# Editing a minibinder against a snake SH3 domain-binding glutamic acid-rich-like protein

An arginine on a short, partly acidic helical stretch was the most distinctive residue of the site studied on the SH3 domain-binding glutamic acid-rich-like protein of snakes (Serpentes). Much of the remaining site consisted of loops carrying small polar and hydrophobic residues.

Target sequence: MVIKVFVATSSGSTAIKKKQQEVVGFLEANKIDFKEMDIACDEDNRKWMRENVPGEKKPQNGIPLPPQIFNEEQYCGDFDSFFCAKEENYIYSFLGLAPPPGSMV

Starting minibinder, 86 residues: SNDDDDDEEIDDDIIMFLLLKKKKKGKYEIEIYINGNIVDFPVDNDDKFKKYIEKLKKKDPKLAKQLEKLYKKHIKIYRKLVKKLQ

Folding the sequences together gives this model.
Amino acid sequence: MVIKVFVATSSGSTAIKKKQQEVVGFLEANKIDFKEMDIACDEDNRKWMRENVPGEKKPQNGIPLPPQIFNEEQYCGDFDSFFCAKEENYIYSFLGLAPPPGSMV
Amino acid sequence: SNDDDDDEEIDDDIIMFLLLKKKKKGKYEIEIYINGNIVDFPVDNDDKFKKYIEKLKKKDPKLAKQLEKLYKKHIKIYRKLVKKLQ
């Protein structure tokens, strides 16, 4: 299973840049295998993300706001969902992953 | 903390992206997303962008300044990428 994080490397929003860094930094710190899927330079990634994010998360005009998180093709959520899963200590379930050794049973 | 960085001047309230879009074979455009508005610009010259920014400066000079900064930062990167793809 491979976690995919859709990001925009050309974002002009400080808030989006920080949110993207927080997701990526968490995955790196916890040694979770993932791929960054850039939507700025790669139109196929951008199109796929738009087609696969649930309708309630899509803006009326444009693209769903990064970061967007998938496990393979399964939608995990956006930053708000990720943040809530982290705060509530269910982040591995949010990602569709087994918890690490020594975590909750 | 780190000192001021020009990359950090962009306002948190503004959602903007510069997106590379492939048109017909060997042709590319920059698609700019700004708070739900989408405008396409040629990648190989600044003429349309300069016209757009002049109009934007009259309506929202703060947004225009931020967009100009983002464009200037990324347009050279995208031009290099397009040359490699051609």

All structures and binding outcomes were computed, and no laboratory measurement supports them. Each variant was made from the running best, initially the starting design, and compared with it.

## The binder's strands and adjoining loops

The first variant carried Y33→H in the binder's second strand, where the tyrosine lay against target G62 and I63. Predicted binding moved in neither direction, and the edit was not kept. The histidine only grazed G62, suggesting that the lost packing contributed little in this pose.

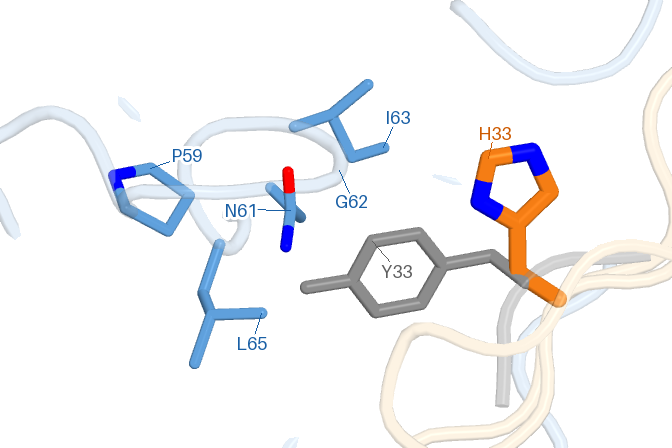
Binder edit Y33→H near target N61, G62 and I63, with the old side chain in gray, the new one in orange and target residues in blue. The close-ups each come from a single predicted structure, whose polar contacts are dashed; the discussion ignores those that don't recur across predictions.

E31→S, in the same strand, replaced a glutamate in marginal contact with target R46. Predicted affinity stood level with that of the running best, which was retained. The serine had no lasting target contact, and binder F17 lost its packing with target L65. Although glutamate and arginine carry opposite charges, this pair was probably too loosely engaged to matter.

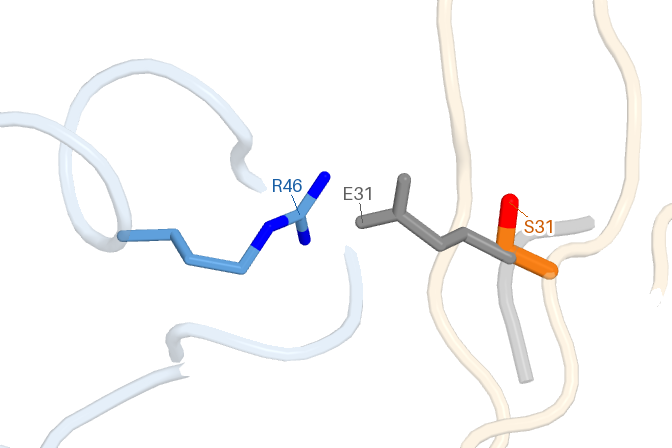
Binder edit E31→S beside target R46.

I15→L altered a first-strand residue that rested on target I16. The computed binding verdict was neutral, and the edit was set aside. The leucine reached both I16 and L65, while binder F17 lost its packing with those residues and with target P66. The gain at one position may have offset the loss at the other.

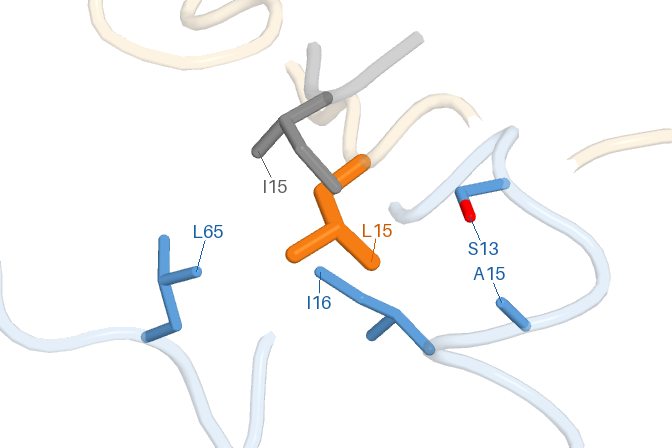
Binder edit I15→L among target S13, A15, I16 and L65.

K22→E reversed the charge of a loop residue whose backbone formed a hydrogen bond with target E43. Modelled binding remained comparable, leaving the running best in place. The glutamate kept that bond, as might be expected of a main-chain interaction.

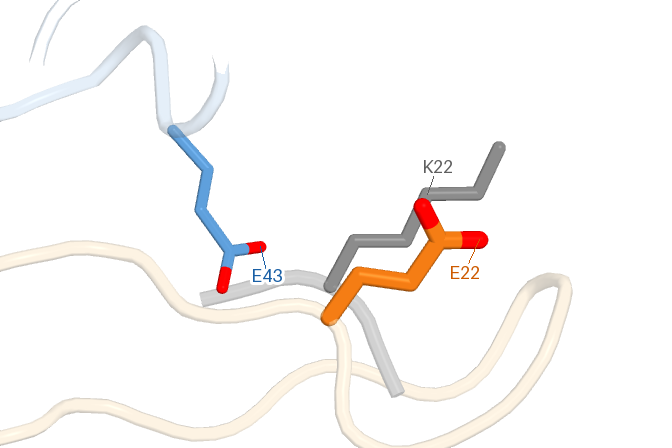
Binder edit K22→E beside target E43.

I38→Q placed a polar side chain in the third strand, where the isoleucine had no persistent target contact. The edit appeared neutral for predicted binding and was not adopted. The glutamine brushed target G62, and binder M16 lost its packing against target G12. Position 38 seemed peripheral to the interface.

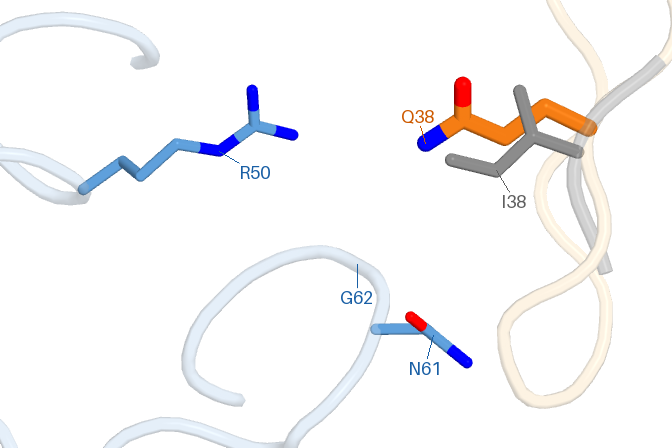
Binder edit I38→Q with target R50, N61 and G62.

F17→N replaced a first-strand phenylalanine nestled among target A8, S11, I16, I63, L65 and P66. With this edit, predicted affinity fell, and the variant was discarded. The binder could not be placed reliably, so no new contacts could be assigned. A small polar amide was probably a poor substitute for a hydrophobic side chain on this largely nonpolar patch.

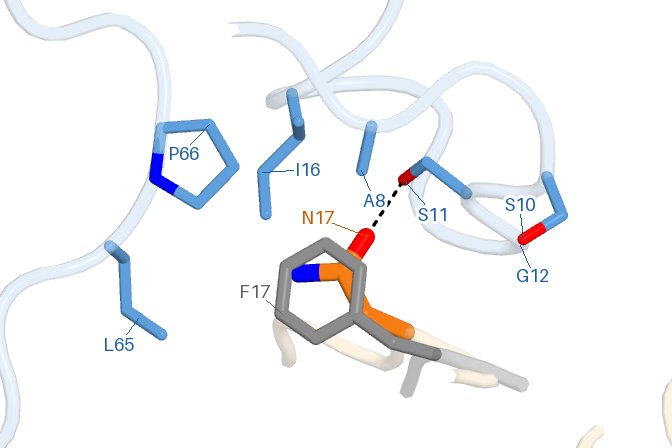
Binder edit F17→N amid target A8, S11, I16, L65 and P66.

## The target's S10 and C41 loops and the binder's acidic N-terminus

L20→M + H74→Q + Y78→M combined one edit in the first strand with two in the second helix. The backbone of L20 formed hydrogen bonds with the target's A40 backbone and with R46. H74 lay against target S10, while Y78 bonded to S10 and contacted C41.

Taken together, the edits moved predicted binding neither up nor down and were not kept. M20 preserved the backbone bonds and added contact with C41, Q74 stayed against S10, and M78 retained C41 but not the bond to S10. A close approach between the like charges of binder K73 and target K17 also disappeared. The tyrosine's hydrogen bond seemed dispensable, although compensation among the edits was possible.

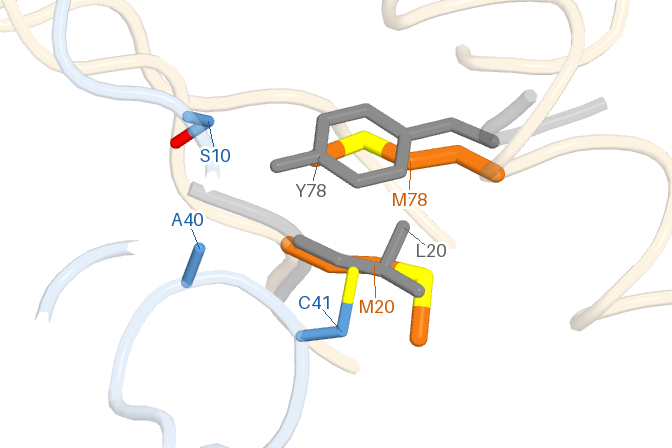
Binder edits L20→M + Y78→M near target S10, A40 and C41.

D5→E lengthened a residue in the acidic N-terminal loop that had no stable contact with the target. Computed affinity was on a par with that of the running best, which stayed unchanged. The glutamate was equally unengaged, consistent with a conservative change away from the interface.

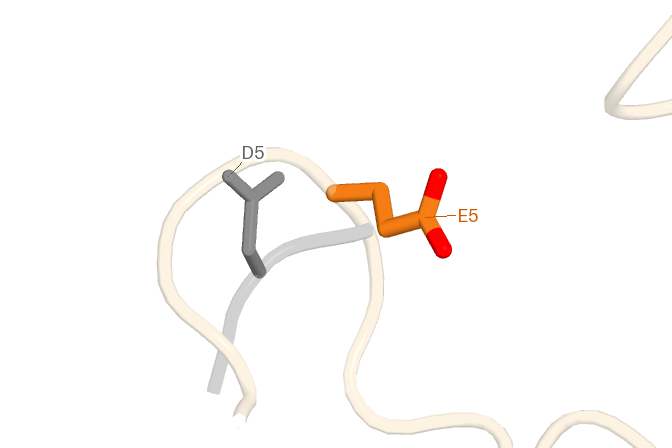
Binder edit D5→E, with the old binder laid onto the new pose and no target residue near enough to draw.

E8→D + L18→F + L20→G altered that loop and the first strand. E8 had skimmed target T14, the L18 backbone had bonded to target S10, and the L20 backbone to target A40 and R46. The predicted effect on binding was unfavorable, and the variant was dropped.

D8 made no lasting contact, and in place of the hydrogen bonds, F18 only brushed A40 and G20 only brushed R46. Binder K21 gained packing with target E43, but binder L19, K22 and L70 lost interactions with target A40, E43 and G12, respectively. Glycine makes a backbone flexible and may have loosened the strand, though no edit was tested alone.

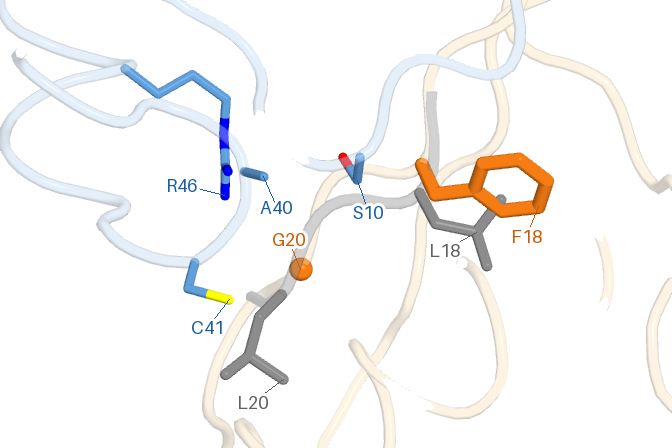
Binder edits L18→F + L20→G near target S10, A40, C41 and R46.

Y78→S shortened the second-helix residue that bonded to target S10 and leaned on C41. Modelled binding deteriorated, so the tyrosine was retained. No dependable arrangement of the complex emerged. Serine keeps a hydroxyl but lacks the reach and bulk of tyrosine, and it probably could not cover C41 as methionine had.

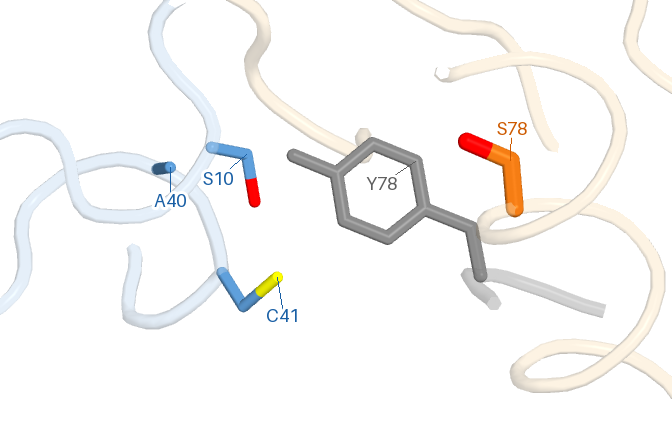
Binder edit Y78→S with target S10, A40 and C41.

D7→N + K22→R + Y78→L changed the same tyrosine along with two loop residues: D7, which had no regular target partner, and K22, whose backbone bonded to target E43. The combination seemed to leave predicted binding about the same and was not carried forward. N7 remained unengaged, while R22 and L78 made only glancing contact with E43 and C41, respectively. Alongside the methionine and serine variants, this suggested that nonpolar bulk mattered more than a hydroxyl at position 78.

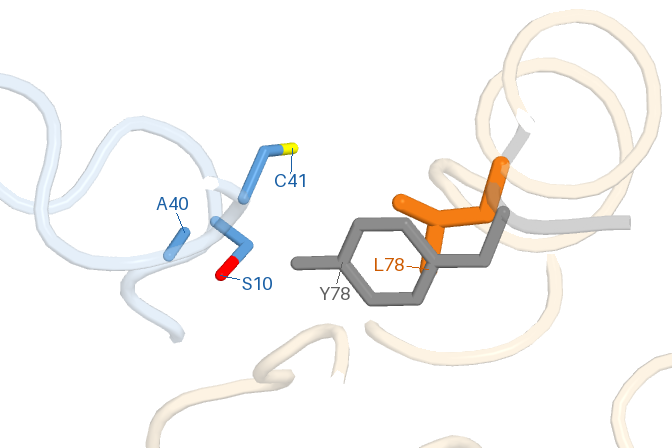
Binder edit Y78→L with target S10, A40 and C41.

## The target segment from T9 to I16

I15→V trimmed the first-strand side chain that sat against target I16. With this edit, expected affinity stayed about where it was, and the isoleucine was kept. The valine contacted target I16 and L65, as leucine had, so the position appeared to accept any of these branched hydrophobic residues.

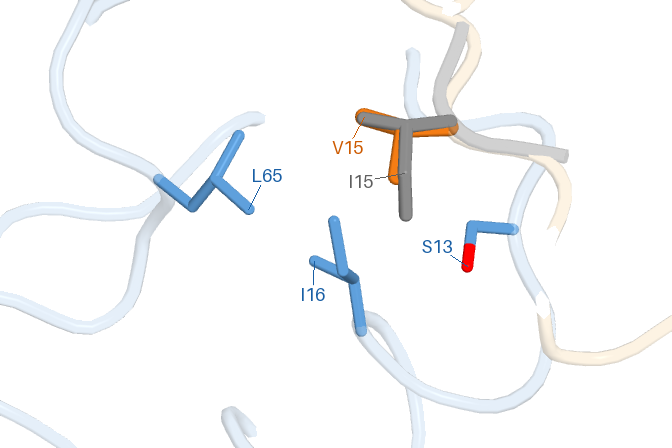
Binder edit I15→V near target S13, I16 and L65.

H74→Y replaced the second-helix histidine that rested against target S10. The direction of predicted binding was upward, and this variant became the running best. The tyrosine lay against both T9 and S10 of the target and formed a hydrogen bond with the T9 backbone. Its longer, hydroxyl-tipped side chain probably reached a main-chain partner that neither histidine nor glutamine had engaged.

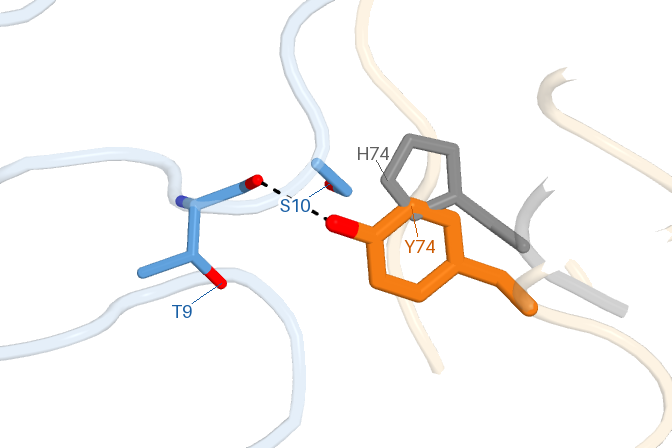
Binder edit H74→Y beside target T9 and S10.

## The first strand along target I39 to R46

L18→Y, made on the design carrying Y74, changed a residue whose backbone bonded to target S10. Predicted affinity stood above that of the running best, and the edit was carried forward. The tyrosine settled against target I39, A40 and R46, where a ring can cover both nonpolar side chains and the flat end of an arginine.

The pose also shifted. Binder I15 took over from M16 the backbone bond with target G12, M16 met target I16, binder I14 met target L65, and binder F17 left target A8 and I16. The strand appeared to have slid by about one residue, so the gain may have reflected the whole rearrangement. The earlier phenylalanine at position 18 had come with two other edits and could not reveal whether the hydroxyl mattered.

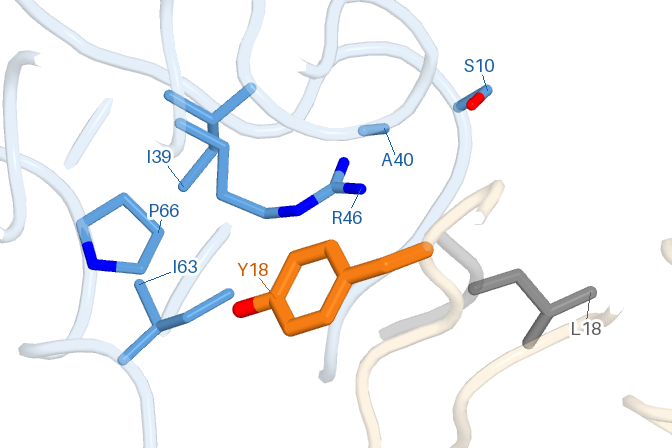
Binder edit L18→Y among target S10, I39, A40 and R46.

L19→Q replaced the leucine whose backbone, in the shifted pose, bonded to the target's A40 backbone and to R46. The computed binding verdict was strongly unfavorable, and the leucine stayed. The variant had no well-defined placement on the target. Backbone bonds alone did not explain this, since glutamine can form them too; the hydrophobic side chain may have been needed to seat the strand or support the binder's fold.

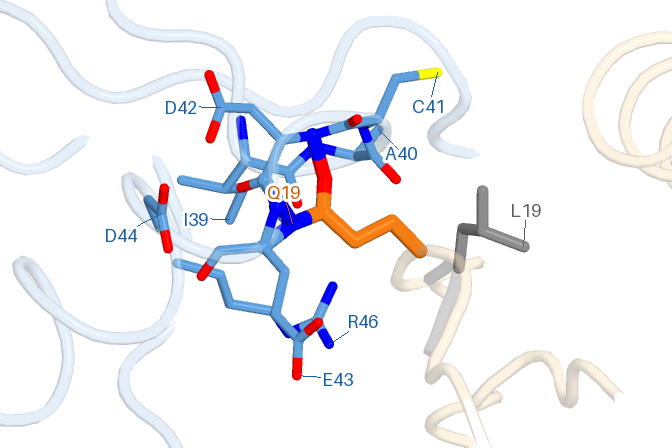
Binder edit L19→Q near target I39, A40, C41 and R46.

F17→I + L20→D + I38→T changed three strand residues that were now only lightly engaged: F17 with target A40, L20 with target E43 and R46, and I38 with target I63. Modelled binding improved greatly, and the variant became the running best.

The I17 backbone bonded to target S10, and T38 still only grazed I63. D20 formed a salt bridge with R46 while lying against the like-charged E43. Binder L19 gained packing with target C41 as binder L81 lost it, and binder K22 gained a backbone bond to E43 and a salt bridge with target D44. Better charge pairing and a more closely seated strand plausibly outweighed the repulsion from E43, but the gain could not be assigned to any single edit.

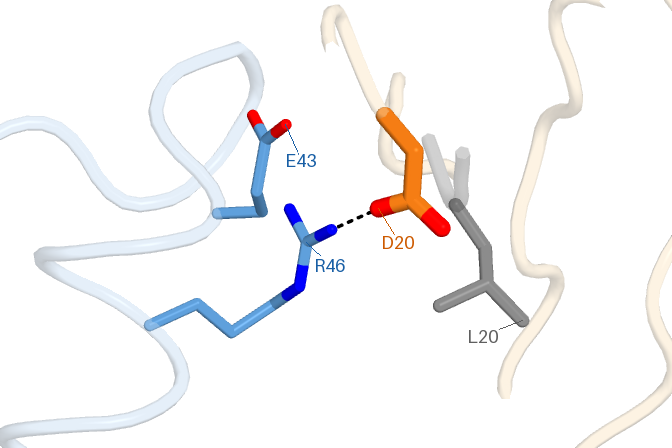
Binder edit L20→D beside target E43 and R46.

## The whole interface

The best design overall carried F17→I + L18→Y + L20→D + I38→T + H74→Y. Its predicted binding was far better than that of the starting design, and its interface was modelled with confidence.

Final sequence: SNDDDDDEEIDDDIIMIYLDKKKKKGKYEIEIYINGNTVDFPVDNDDKFKKYIEKLKKKDPKLAKQLEKLYKKYIKIYRKLVKKLQ

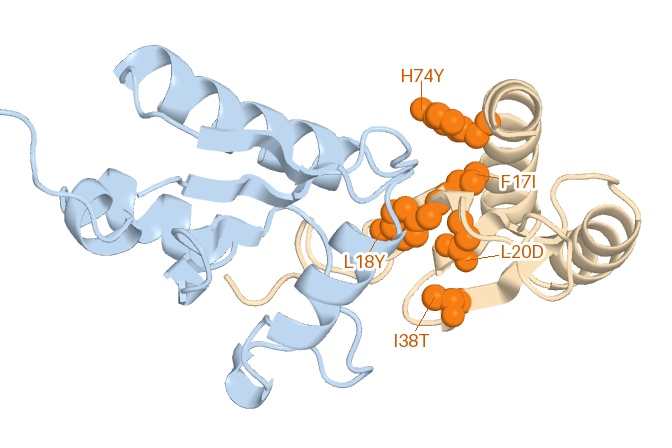
The final complex, with the target in pale blue, the binder in pale orange and side chains that differ from the start as orange spheres.

The predictions favored a binder whose first strand ran along the target's loops and held them through its backbone, with I15 bonded to target G12, I17 to S10 and L19 to A40. Hydrophobic side chains suited binder positions 14 to 17 and 19, and tyrosine suited position 18, against target I39, A40 and R46. In the second helix, they favored tyrosine at 74 near target S10 and a bulky, largely nonpolar residue at 78 over target C41. The best model also matched the charges of the target's helix, pairing binder D20 with R46, binder E31 with R46 and R50, and binder K22 with D44, although these salt bridges were not tested individually.

Binder positions 5, 15, 22, 31, 33 and 38 tolerated the single edits tried in the original pose, which may not hold after the shift. The predictions argued against polar amides at 17 in the original pose and at 19 in the shifted one, against a small polar residue at 78 and, less certainly, against glycine at 20, within the strand that carried the interface.